User: The target is gacY, a Rho GTPase-activating protein from Dictyostelium discoideum, with this sequence: APLEDVINRPDNPGEIPVLFEKGIAYLSRRGLQVEGLFRLSGANSQIKSLRQGFDQGEDVDLEDVEDVHTVAGLLKLYLRELPSPLFPFDLYSSFIEISKGEQTKPQKVESLKLLLSLLPPANKALSKHLFKFLGKVIENSSVNKMNSVNLSIVFAPNLLKDKEGNVMDAVADAQFVNQVVQLILDNINILF

The starting design is an antibody Fv: VH: QVQLVQSGAEVKKPGSSVKVSCKASGGTFSDYAMNWVRQAPGQGLEWIGEIIPIFGTANYNAKFQGRVTITVDKSTTTAYMELSSLRSEDTAVYFCARGPYYDFWSGYFDYWGQGTTVTVSS VL: DIQMTQSPSSLSASVGDRVTITCKASQDISSYVAWYQQKPGKAPKFLIYAASSLQSGVPDRFSGSGSGTDFTLTISSLQPEDFATYFCQQYDSYPYTFGQGTKLEIK

How does it sit on the target?

Reply: Numbering each chain sequentially, heavy F55 lies against target R39, N150, I153 and V154, with heavy I54 also on I153. Heavy T57 and N59 meet target loop residues R39 and L40. In CDR-H3, heavy F104 and W105 together cover target N44, K76, L77 and R80. The light chain gathers around target S41, A43, N44 and S45, where light D92 supplies a cluster of hydrogen bonds.

These structures and every gain or loss in binding are computed, with no measurement to confirm them.

User: What happens in the first step, heavy E50Q with heavy N59Y?

Reply: Both sit in CDR-H2, where E50 has no stable contact and N59 touches target L40. Predicted affinity falls, so the start remains the running best. Heavy Y59 still meets L40 and heavy Q50 reaches nothing, while light D92 loses its packing against target S45. The larger ring seems to add little in this pairing.

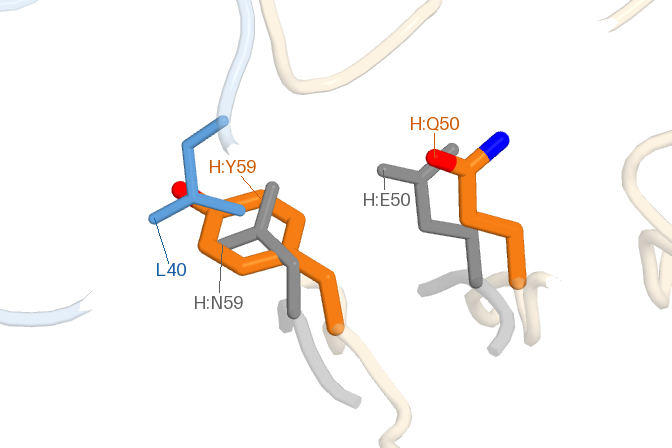
Heavy N59Y and E50Q are shown with target L40, old side chains in gray, new ones in orange and the target in blue. In every panel, a dashed line is a polar contact in that particular model; the text follows the consensus of the predictions, so the two can differ.

User: And heavy E50Q with heavy N59W?

Reply: Again, the only original contact involved is heavy N59 on target L40. This time predicted affinity falls sharply. No reliable binding arrangement emerges, so the idea that tryptophan is too bulky there remains a guess.

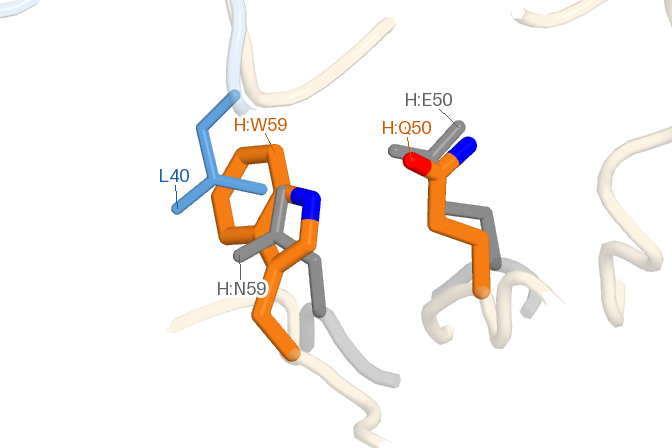
Heavy N59W and E50Q appear with target L40.

User: What about heavy E50Q with heavy Y108P?

Reply: Neither E50 nor Y108, in CDR-H3, holds on to the target. Predicted affinity probably falls, and the pair is dropped. The new residues make no contact either, although heavy W105 gains one with target R80. Proline might disturb the loop's shape, but the contacts don't explain the result.

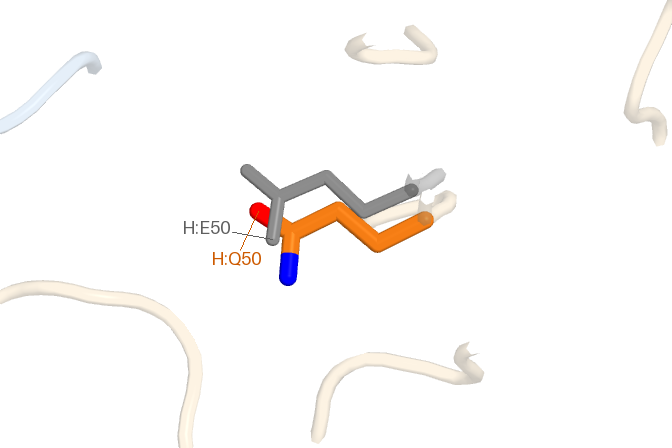
Heavy E50Q is shown with no target residue near enough to draw.

User: And heavy E50Q with light Y96W?

Reply: Light Y96, in CDR-L3, lacks a lasting contact, as does heavy E50. Predicted affinity is essentially unchanged, and the start stays in place. Neither replacement engages the target, which plausibly explains the indifference.

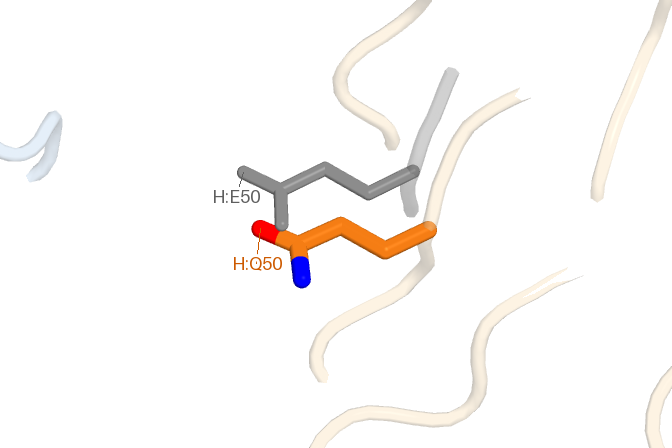
Heavy E50Q appears without any nearby target residue.

User: What does heavy E50W with heavy N59Y do?

Reply: Beforehand, heavy E50 is unengaged and heavy N59 rests on target L40. Predicted affinity rises, making this the running best. Both new rings lie against L40, and heavy Y101 gains a hydrogen bond to the backbone of target R39. This design differs from the first step's only in having tryptophan for glutamine at heavy 50, so that ring makes the difference beside Y59, probably by covering more of the hydrophobic leucine.

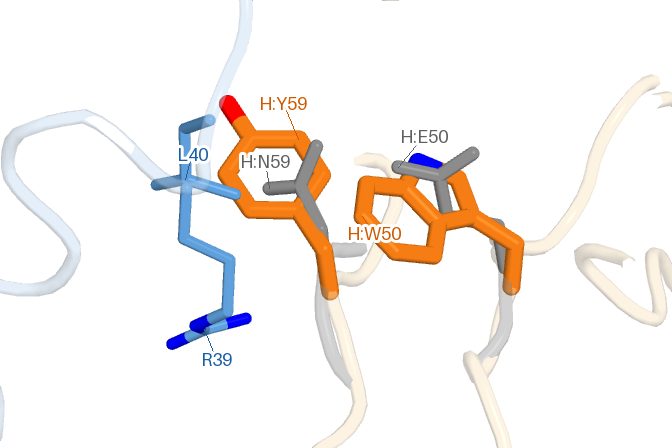
Heavy N59Y and E50W are shown with target R39 and L40.

User: From there, what about heavy D31Y, W50Q, T57E, Y59N and W105E together?

Reply: Heavy D31, in CDR-H1, has no steady partner. Heavy W50 and Y59 cover target L40, heavy T57 hydrogen-bonds to target R39, and heavy W105 spreads across target N44, I47, K48 and L77. The combination raises predicted affinity and becomes the running best.

Heavy Y31 grazes target A174 and N178, heavy Q50 lets go, and the restored heavy N59 keeps touching L40. Heavy E57 lies along R39 but near the similarly negative target E35, while heavy E105 only brushes N44. These sparser contacts don't account for the gain, and no single replacement can take the credit.

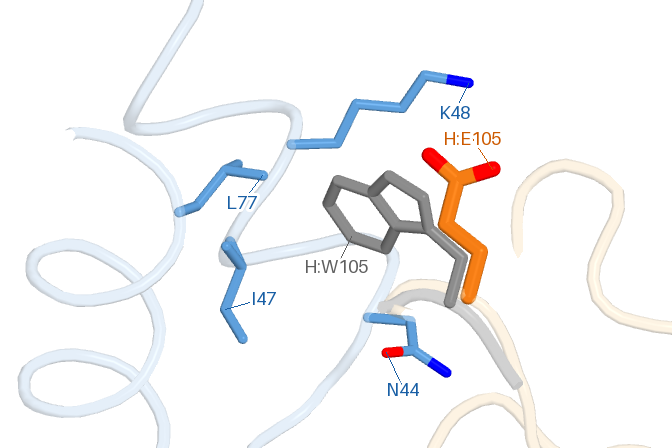
Heavy W105E is shown with target N44, I47, K48 and L77.

User: How about heavy E57T with heavy F104W?

Reply: Heavy E57 leans on target R39 near E35, and heavy F104 nestles against target K76, L77 and R80. Predicted affinity falls, so neither replacement is kept. Heavy T57 recovers its hydrogen bond to R39, but heavy W104 retains only L77. Phenylalanine may fit better against that leucine and the carbon stems of the lysine and arginine, though the two replacements can't be separated.

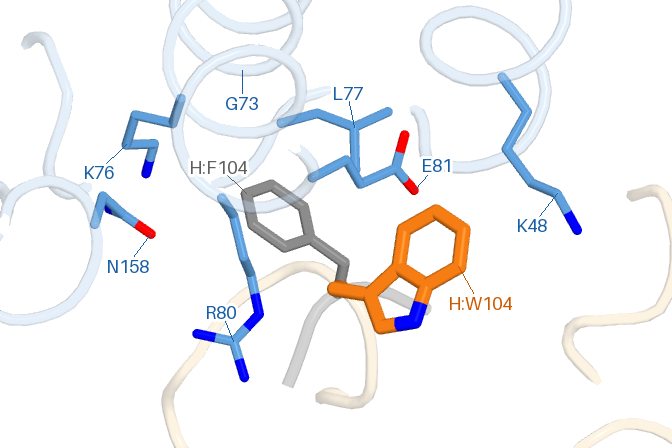
Heavy F104W appears among target residues including K76, L77 and R80.

User: And heavy F104T with heavy E105W?

Reply: Heavy F104 covers that same patch, and heavy E105 skims target N44. The result is a fall in predicted affinity, leaving the running best as it is. The antibody sits differently: heavy T104 hydrogen-bonds to target S41 and touches N44, while heavy W105 meets target N44, I47, L77 and R80, bonding to R80 through its own backbone. These contacts apparently don't make up for the lost phenyl ring here.

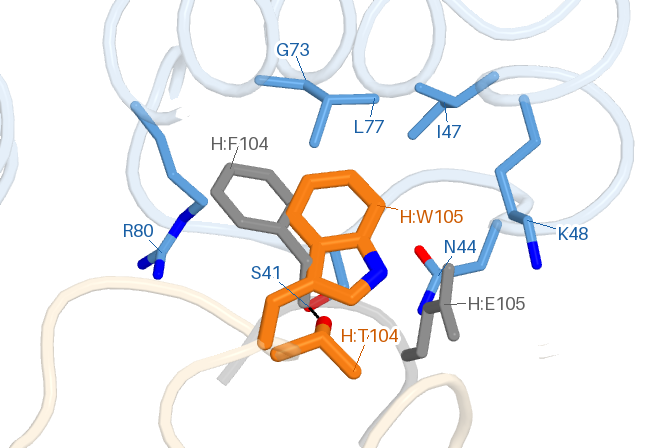
Heavy F104T and E105W are shown with target residues including S41, N44, L77 and R80.

User: What if the pair is heavy F104Y and E105W?

Reply: The outgoing residues again touch target K76, L77 and R80 and, faintly, N44. Predicted affinity falls here too. Heavy Y104 moves to target S41 and K76, and heavy W105 takes N44, K76, L77 and R80. CDR-H1 gains contacts with target V171 and N178, but heavy N59 and light S93 and Y94 lose target L40, A43 and S41. Loosening the hold on that loop may outweigh the gains.

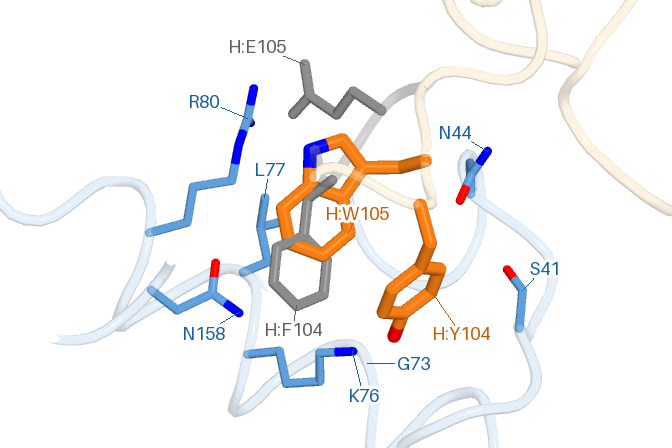
Heavy F104Y and E105W appear near target S41, N44, K76, L77 and R80, with the old binder laid onto the new pose.

User: What about heavy Y101Q with heavy Y102N?

Reply: In CDR-H3, Y101 hydrogen-bonds to the backbone of target R39. Heavy Y102 bonds to target R80 and the I153 backbone, and touches P157. Predicted affinity hardly moves, and the tyrosines stay. Heavy Q101 has no stable partner, but heavy N102 bonds to and rests against R80. Heavy T28 also reaches target V171, and the heavy E105 backbone bonds to target N44, so gains may offset losses.

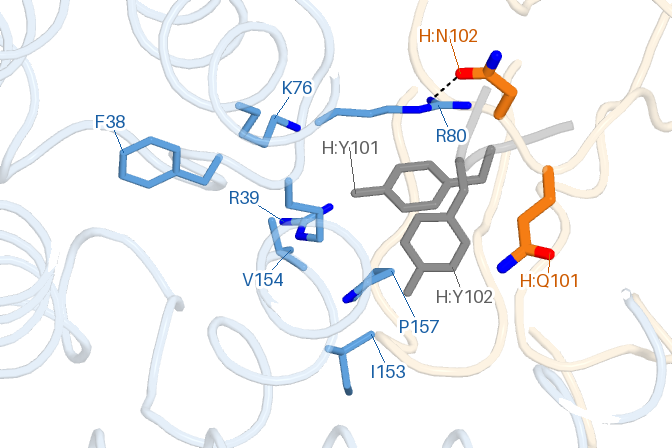
Heavy Y102N and Y101Q are shown with target residues including R39, R80, I153 and P157.

User: What comes of heavy G27Y with light S31D and S93R?

Reply: Heavy G27 in CDR-H1 and light S31 in CDR-L1 have no steady contacts, while light S93 in CDR-L3 touches target A43. Predicted affinity rises slightly, and this becomes the running best.

Light D31 forms a salt bridge with target K48, and light R93 keeps A43 while hydrogen-bonding to target S45. Heavy Y27 stays unengaged. Elsewhere, heavy D103 gains a salt bridge to target R80, and heavy T28 and Y101 meet target V171, though Y101 gives up its bond to target R39. Pairing acids with the target's positive charges plausibly helps, but no replacement is tested alone.

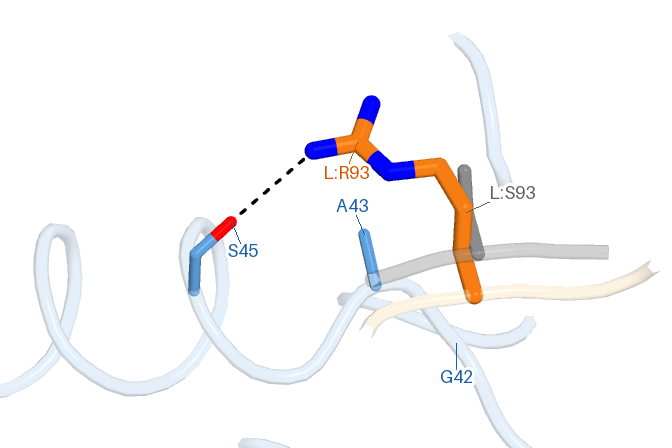
Light S93R is shown with target G42, A43 and S45.

User: And heavy I54H with light Y32L and D92N?

Reply: Heavy I54, in CDR-H2, touches target I153. Light Y32 lies across target N44, S45 and K48, and light D92 weaves hydrogen bonds with N44 and S45. There is a large fall in predicted affinity, and the set is discarded. The complex can't be modelled with confidence, leaving no new contacts to read. Any of these could be responsible: histidine is more polar than isoleucine, leucine lacks tyrosine's broad face, and asparagine removes a charge well suited to backbone NH groups.

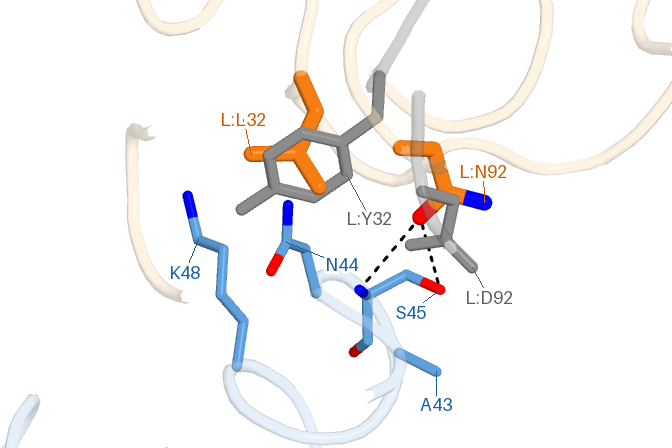
Light D92N and Y32L appear with target A43, N44, S45 and K48.

User: How do heavy F104T and E105W fare on this running best?

Reply: Heavy F104 still covers target K76, L77 and R80, and heavy E105 now rests on target N44. Predicted affinity holds about level, and the pair isn't adopted. Heavy T104 disengages, while heavy W105 takes over all those partners, suggesting that one ring can substitute for its neighbor. Contacts with target V171 and A174 are lost, and heavy D103 gains target P157. Why the same pair is costlier on the earlier design is unclear.

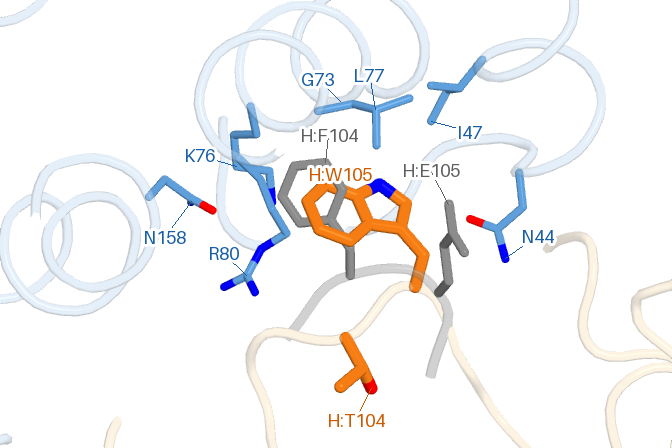
Heavy E105W and F104T are shown with target residues including N44, K76, L77 and R80.

User: What about heavy F104T and E105F with light L54R?

Reply: The heavy residues begin on that same patch and target N44, and light L54, in CDR-L2, has no contact. No real change in predicted affinity follows, so the running best stands. Heavy F105 covers target I47, G73, K76, L77 and R80. Heavy T104 touches target R39 and hydrogen-bonds to S41 and K76, while light R54 remains unengaged. Again, a neighboring ring seems to compensate.

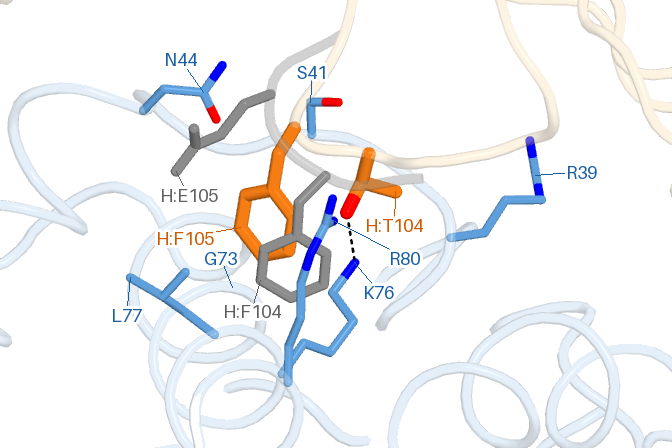
Heavy F104T and E105F appear with target residues including R39, S41, K76, L77 and R80.

User: And heavy F104Y with E105W on this design?

Reply: They replace heavy F104 on target K76, L77 and R80, and heavy E105 on target N44. Predicted affinity stays roughly where it is, and neither is carried forward. Heavy Y104 keeps only R80, and heavy W105 turns to target R39. Heavy D103 trades its R80 salt bridge for contact with target P157. The contacts don't explain why this is tolerated.

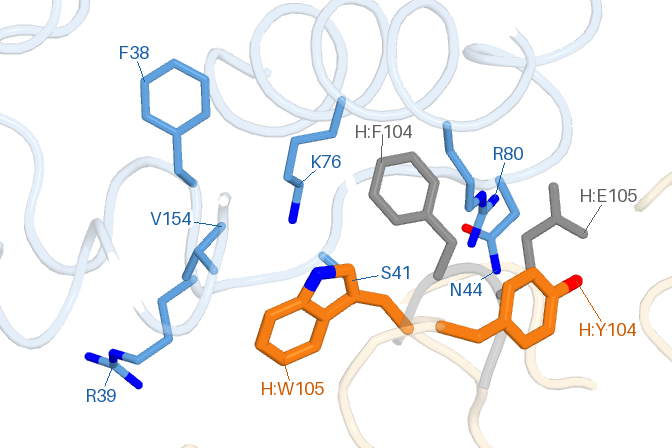
Heavy E105W and F104Y are shown with target residues including R39, N44, K76 and R80.

User: Which design is best overall?

Reply: The one carrying heavy G27Y, D31Y, E50Q, T57E and W105E with light S31D and S93R. Its predicted affinity is far above the start's, and its interface is modelled confidently. Its sequence is: VH: QVQLVQSGAEVKKPGSSVKVSCKASGYTFSYYAMNWVRQAPGQGLEWIGQIIPIFGEANYNAKFQGRVTITVDKSTTTAYMELSSLRSEDTAVYFCARGPYYDFESGYFDYWGQGTTVTVSS VL: DIQMTQSPSSLSASVGDRVTITCKASQDISDYVAWYQQKPGKAPKFLIYAASSLQSGVPDRFSGSGSGTDFTLTISSLQPEDFATYFCQQYDRYPYTFGQGTKLEIK

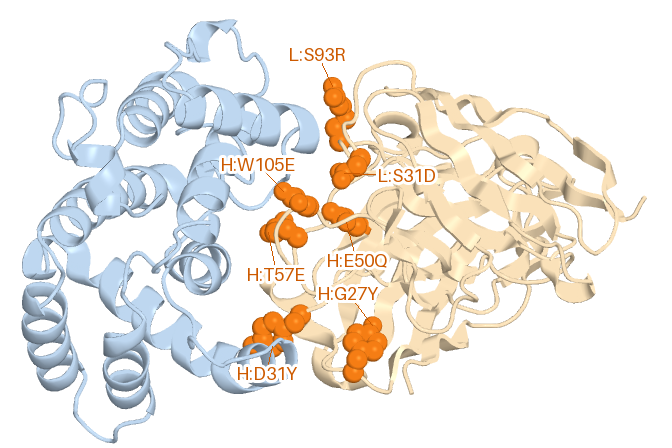
The whole final complex shows the target in pale blue, the binder in pale orange and side chains that differ from the start as orange spheres.

User: What does this target want from a binder?

Reply: The predictions favor hydrophobic heavy I54 and F55 around target I153, and aromatic light Y32 with hydrogen-bonding light D92 at target N44 and S45. Target K76, L77 and R80 suit phenylalanine at heavy 104, although in the best design a ring at heavy 105 can stand in without improving matters. Acids at light 31 and heavy 103 complement target K48 and R80, and arginine at light 93 can bond to target S45.

Near target L40, tryptophan at heavy 50 is favored over glutamine when heavy 59 is tyrosine, yet the best design manages with glutamine and asparagine. The predictions argue against pairing heavy Q50 with a large ring at heavy 59, against heavy F104W with E57T, and strongly against combining heavy I54H with light Y32L and D92N.